A lone tryptophan lies among the leucines, histidines and arginines of a mostly helical site on the target, a TetR transcriptional regulator CgmR-like C-terminal domain-containing protein from Corynebacterium.

Target sequence: MPRKSKRDDILRTAYAIVASDPGGIEAVTYDRLATETDLSKSGLLYHFPSRHALLVGLHEYTAAVWEDKVRAHAGGKDADALTPRERYRAMLVTMSEHEPLAELMVTLHSRTHPDFSRPWLEVEDRWLPRSDDTATDPNLLAASVLASGLWVHDHIYARPLAEGNRAVVVEKLLELIE

Starting 68-residue minibinder: MISLSELKKKVKGFKNSKKFTPFDAAGLVIEFMEDGKDYADSEDEKDREDLQEIYKDLEKILRELKKR

The two are predicted to dock like this:
């Protein structure tokens, strides 16, 4: 089966380790990746010469995967083919979905270094309304805060929202931006 | 608005005791996201090290909540 690249295969494996291993991002090591892939440690170092480079790659990969989800909620269109309102709607719907705990952990980890946060900020810049849009539209501000709350809610509270109740909240958020 | 040193102590305490609610965890996440803006590229190595330690302890708290 053809693959995009060895680099992408390594990073997909790294993300799977974050998702499955109790150690999370700390479990993403060259030794562990060598065990989980067909690459030697030297092969891994060719693609990622340092742990920092590996973690930057992980953030680039996960931000790109997340942007694919946003694009899917926009009918498969890229951000530049959409109006600002269409971009915000796609982002709001994506943020409102239940996501794996690994995505929350990677998002939190991105705050530990500017190199980790950069790929996420680039996606946000393409899709989120500019700050002056939210400053003049309190409904956009409210919707984004509530969507962020939905995203975090299911990972922090012992009882996630029932599917029907989540759908009601999402409907209200979409009404705010219409 | 608490100091990085206060956040580190608070997060460590919750992680060690395992006596925390989802509300406690949500508050810690919010404080951590704000502190990242101020400290991730700090000239003081201690600030960067503390931020990394807080992240690791938060990860354990979130995984503990998931188990419940």
């Amino acid at each position: 089966m053809p693959r995009k690249s060895k680099r992408d295969d390594i990073l997909r494996t790294a993300y799977a380790i974050v998702a499955s291993d109790p150690g999370g991002i700390e479990a993403v090591t060259y030794d562990r990746l060598a065990t989980e892939t067909d690459l030697s440690k030297s092969g891994l170092l060719y693609h990622f010469p340092s742990r920092h480079a590996l973690l930057v790659g992980l953030h680039e990969y996960t931000a790109a995967v997340w942007e694919d989800k946003v694009r899917a909620h926009a009918g498969g269109k890229d951000a530049d083919a959409l109006t600002p309102r269409e971009r915000y709607r796609a982002m709001l719907v994506t943020m409102s979905e239940h996501e794996p705990l690994a995505e929350l952990m990677v998002t939190l980890h991105s705050r530990t270094h500017p190199d980790f946060s950069r790929p996420w900020l680039e996606v946000e810049d393409r899709w989120l309304p500019r700050s002056d849009d939210t400053a003049t539209d309190p409904n956009l501000l409210a919707a984004s805060v509530l969507a962020s709350g939905l995203w975090v809610h299911d990972h922090i509270y012992a009882r996630p929202l029932a599917e029907g109740n989540r759908a009601v909240v999402v409907e209200k958020l979409l009404e705010l931006i219409e | 608005m608490i100091s990085l040193s206060e956040l580190k102590k608070k997060v460590k305490g919750f992680k060690n005791s395992k006596k925390f609610t989802p509300f406690d965890a949500a508050g810690l996440v919010i404080e951590f996201m704000e502190d990242g803006k101020d400290y991730a590229d700090s000239e003081d190595e201690k600030d960067r090290e503390d931020l990394q330690e807080i992240y690791k302890d938060l990860e354990k708290i979130l995984r503990e909540l998931k188990k419940r």

The binder met this site with its second and third helices and the loop between them. Each mutant was built on, and compared with, the best design so far, the baseline. All structures were computed, and each mutation's effect was inferred from the predicted interface rather than measured.

Against the target, the Q52A form was predicted to perform on a par with the baseline. Gln52, on binder helix 3, had rested against target Thr112, which alanine hardly reached. Small contact shifts elsewhere may have compensated, but the glutamine seemed dispensable. The mutation was not kept.

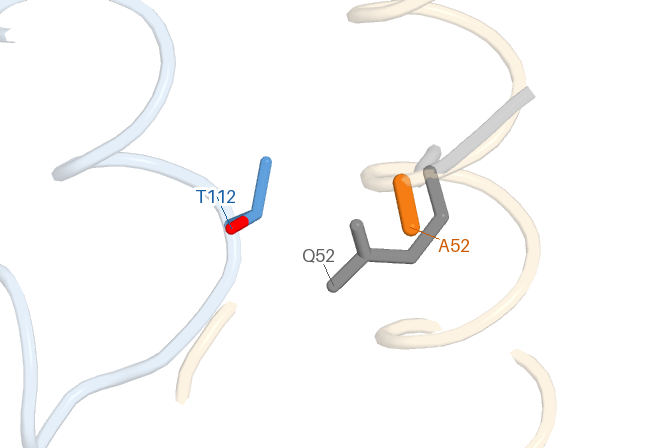
Q52A beside target Thr112, with the old side chain gray, the new one orange and the target blue. These views use one predicted model apiece and draw its polar contacts as dashes; some don't hold up in repeat predictions, and the text doesn't count them.

With Q52R in place, predicted binding stayed level. Arginine lay against target Thr112 much as glutamine had, and its charge found no partner. The position looked tolerant of both size and charge, and Gln52 stayed.

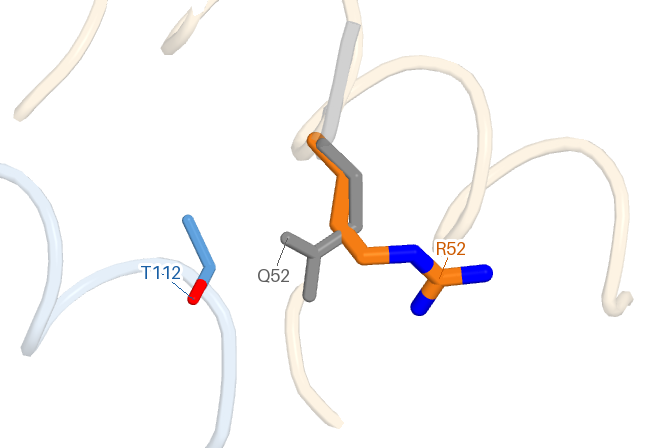
Q52R beside target Thr112.

Taken alone, the Y55T mutant was expected to bind less tightly than the baseline. Tyr55, on binder helix 3, had contacted target Leu108, His109 and Thr112 and hydrogen-bonded to the backbone of target Met105. With threonine the binder could not be placed reliably, probably because so short a side chain could not span that patch. Tyrosine was retained.

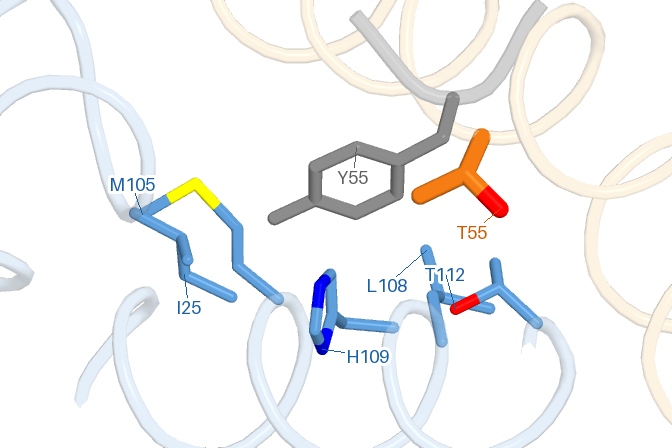
Y55T among target Ile25, Met105, Leu108, His109 and Thr112.

The form carrying P22V and E59F was predicted to perform worse than the baseline. The binder's Pro22, on helix 2, had touched target Ile156 and Tyr157, while its Glu59, on helix 3, lay against target Met105. No dependable complex emerged to show what the replacements did, and neither could be blamed alone. Both were dropped.

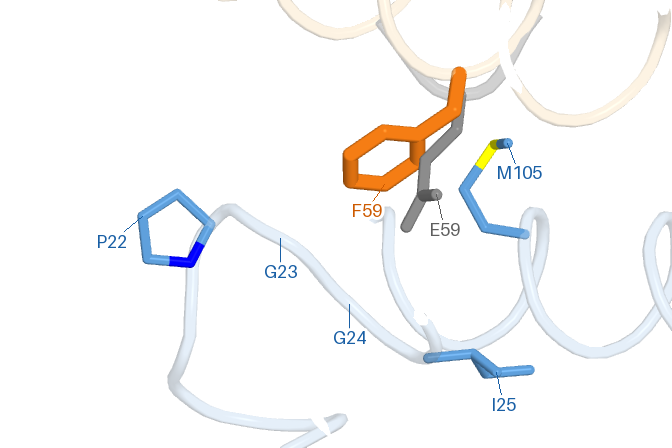
E59F near target Pro22, Gly23, Gly24, Ile25 and Met105.

With V29A in place, modelled binding held level. Val29, on binder helix 2, had only grazed target Leu108 and Ile156, and alanine still brushed Leu108. Trimming such a marginal contact apparently cost little, and the baseline was unchanged.

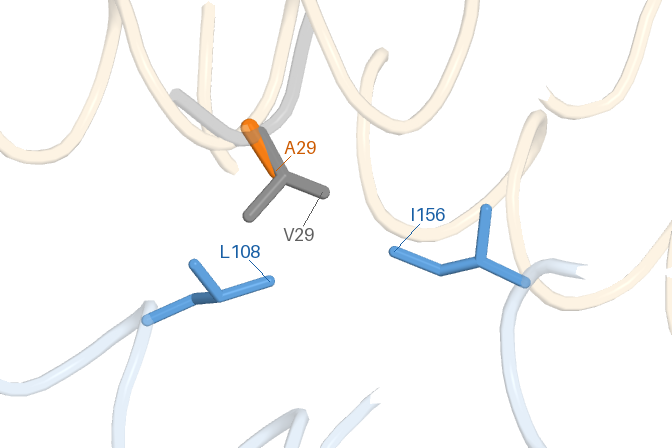
V29A near target Leu108 and Ile156.

Taken together, V29W and K66I gave a mutant expected to bind less tightly than the baseline. Binder Val29 had made only glancing contact, and Lys66, on helix 3, had leaned on target Leu101. The mutant's placement was uncertain. Tryptophan may have been too bulky for the gap, but losing the lysine could equally have mattered. Neither was carried forward.

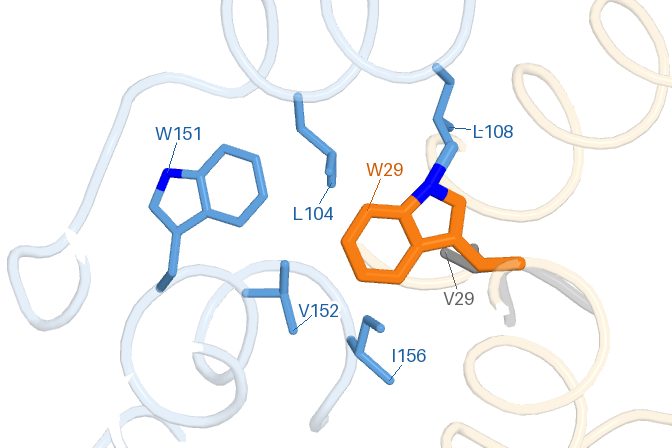
V29W among target Leu104, Leu108, Trp151, Val152 and Ile156.

Against the target, the Y55M form was predicted to fare worse than the baseline. Methionine is long and hydrophobic, yet it gave no convincing complex and was discarded. Hydrophobicity alone seemed a poor substitute for the binder tyrosine's flat ring across target Leu108, His109 and Thr112.

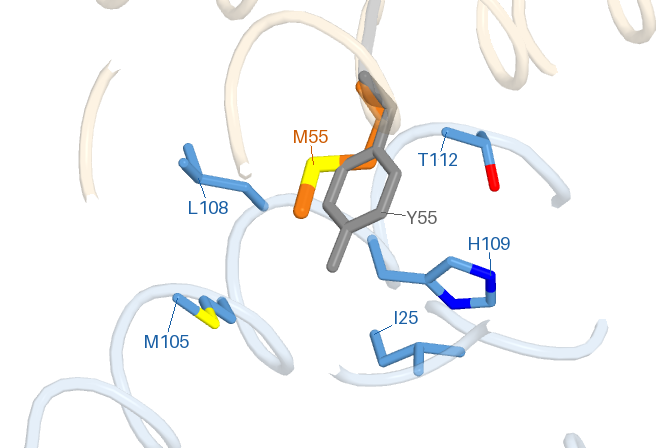
Y55M among target Ile25, Met105, Leu108, His109 and Thr112.

With A40I in place, predicted binding rose. Ala40, in the binder's loop, had touched target Thr112 and His113, whereas isoleucine reached Arg111, His113 and Pro114. Binder Phe32 also picked up target Arg111, although binder Asp41 left Pro114 and Tyr55 lost its hydrogen bond. The larger side chain probably covered more of the nonpolar surface offered by the proline ring and the arginine's stem. This mutant became the baseline.

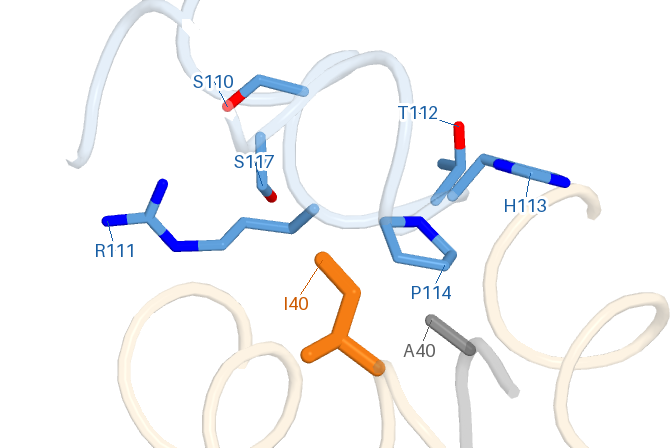
A40I beside target Ser110, Arg111, Thr112, His113, Pro114 and Ser117.

Added on its own, P22D gave a mutant expected to bind more tightly than the baseline. The binder's proline had sat against target Ile156 and Tyr157. Aspartate kept Tyr157 and hydrogen-bonded to the backbone of Ala158, which a proline side chain cannot do. The exposed backbone of this target loop seemed to suit a polar partner, and P22D joined A40I.

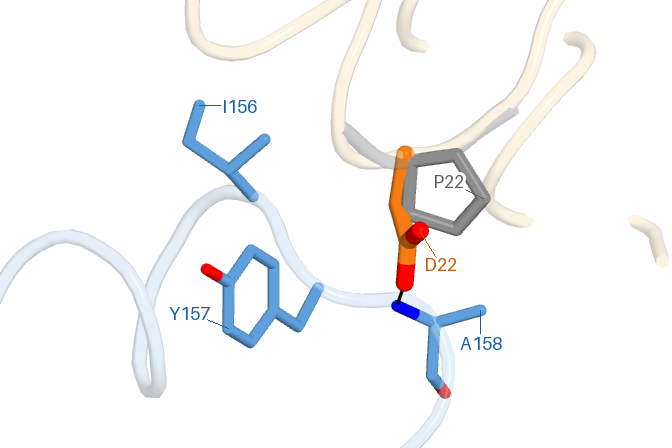
P22D beside target Ile156, Tyr157 and Ala158.

The Y55I form was predicted to perform far worse than the baseline. Binder Tyr55 had still covered target Leu108, His109 and Thr112, and with isoleucine no reliable arrangement was found. Because this baseline already lacked the tyrosine's hydrogen bond, the ring's shape and reach were the likelier loss. Tyrosine stayed.

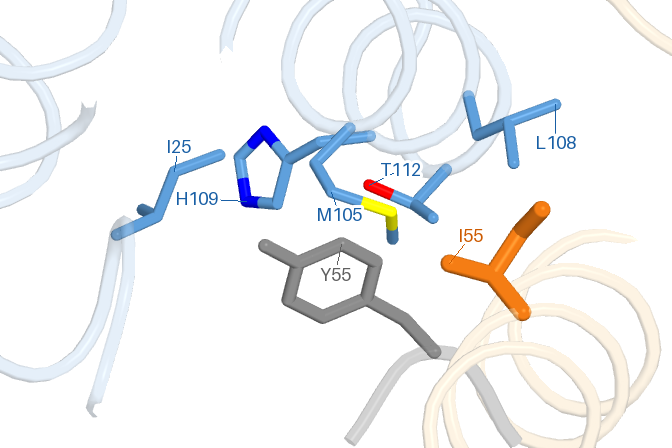
Y55I among target Ile25, Met105, Leu108, His109 and Thr112.

With D22T and L51P in place, computed binding fell sharply. Binder Asp22 had engaged target Tyr157 and Ala158, and binder Leu51 had touched target Thr112, but the mutant's contacts could not be trusted. Proline lacks a backbone amide hydrogen and may have disrupted helix 3, though its effect could not be separated from the threonine's. The pair was set aside.

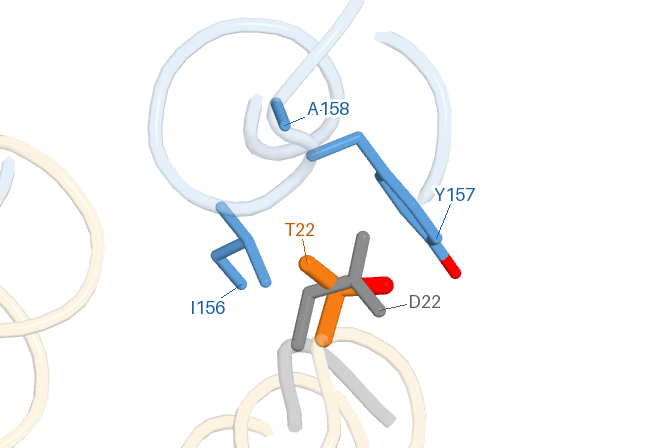
D22T beside target Ile156, Tyr157 and Ala158.

Taken alone, G36S was expected to make the binder hold more tightly than the baseline. Gly36, on binder helix 2, had scarcely met target Arg111. Serine lay against that arginine and hydrogen-bonded to it, while binder Met33 gained both packing and a backbone hydrogen bond with it. A small hydroxyl plausibly helped settle the arginine against the helix, and replacing glycine may also have steadied the helix itself. G36S was kept.

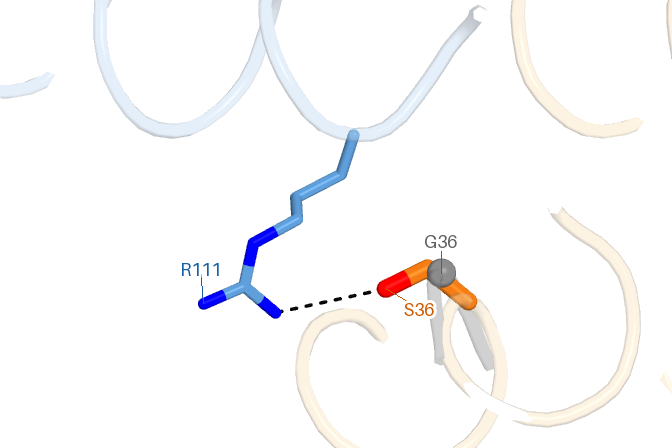
G36S beside target Arg111.

Against the target, the D22S form was predicted to perform worse than the baseline. Serine preserved the contact with target Tyr157 and the hydrogen bond to the Ala158 backbone, losing only the packing against Ala158. The hydrogen bond therefore seemed not to be the whole story. Aspartate's size may have counted, or its charge, given the nearby target Arg159, although no salt bridge appeared. Asp22 remained.

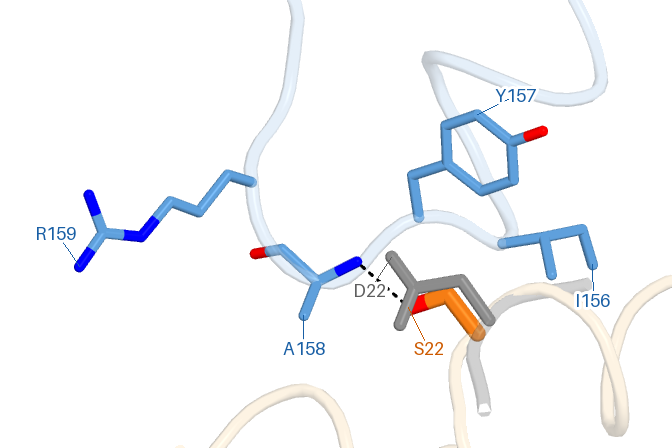
D22S beside target Ile156, Tyr157, Ala158 and Arg159.

With S36E in place, predicted binding fell steeply. Glutamate formed a salt bridge with target Arg111 in place of the serine's hydrogen bond, but the binder's Met33 backbone lost its bond to that arginine. Along the same helix, binder Ala26 and Val29 lost target Ile156 and Trp151, respectively. The longer side chain perhaps displaced helix 2, at a cost that neither the charge pair nor new helix 3 contacts repaid. Serine was retained.

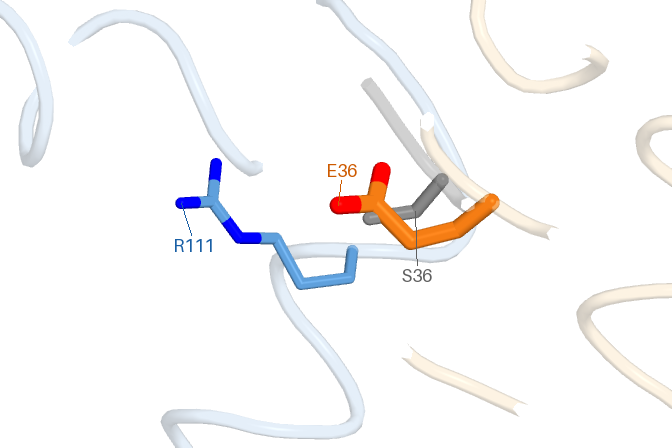
S36E beside target Arg111.

Taken together, F23L and L62I gave a mutant expected to bind more tightly than the baseline. On binder helix 2, Leu23 skimmed target Tyr157 as phenylalanine had, and on helix 3, Ile62 kept leucine's contacts with target Leu104 and Met105. Binder Lys66 gained a hydrogen bond to the backbone of target His155, while binder Asp22 and Arg63 lost packing against target Ala158 and Leu101, respectively. These contacts did not clearly explain the gain, and neither mutation could take sole credit. Both were kept.

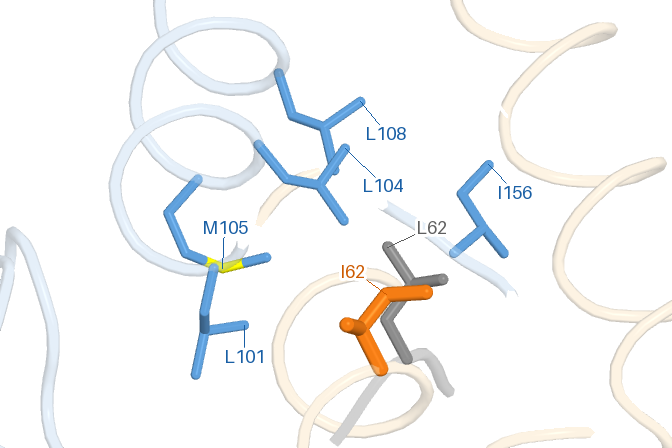
L62I among target Leu101, Leu104, Met105, Leu108 and Ile156.

That mutant was the best overall. Carrying P22D, F23L, G36S, A40I and L62I, it had a confidently modelled interface and was predicted to bind far better than the starting design.

Final sequence: MISLSELKKKVKGFKNSKKFTDLDAAGLVIEFMEDSKDYIDSEDEKDREDLQEIYKDLEKIIRELKKR

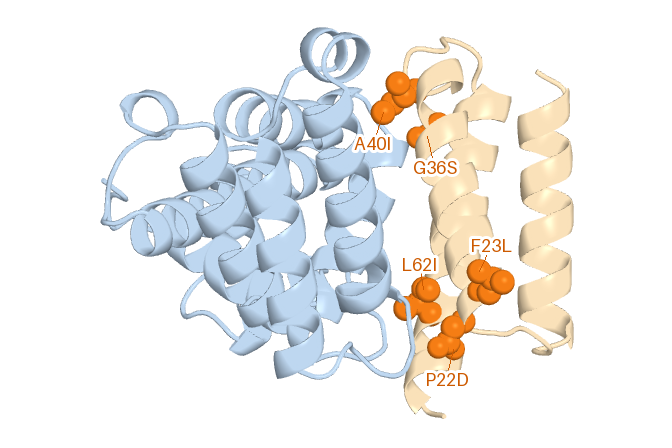
The final complex, with the target pale blue, the binder pale orange and the side chains that differ from the start as orange spheres.

The predictions favored a binder that laid Tyr55 across target Leu108, His109 and Thr112, with nonpolar support from binder Ala26, Val29, Phe32, Met33 and Ile62. They preferred isoleucine to alanine at loop position 40, against target Arg111, His113 and Pro114, and aspartate at position 22, facing the backbone of target Ala158. At position 36, beside target Arg111, they favored a small polar serine, although its direct contact was not among those of the final interface. Leu23 and Ile62 were supported only as a pair, and position 52 tolerated both replacements tried.

They argued against trading the binder's Tyr55 ring for a nonaromatic side chain, shortening Asp22 to serine, or putting glutamate at position 36, even with its salt bridge. Proline within helix 3 and large aromatics at positions 29 and 59 also looked worth avoiding, though each was tried only alongside another mutation.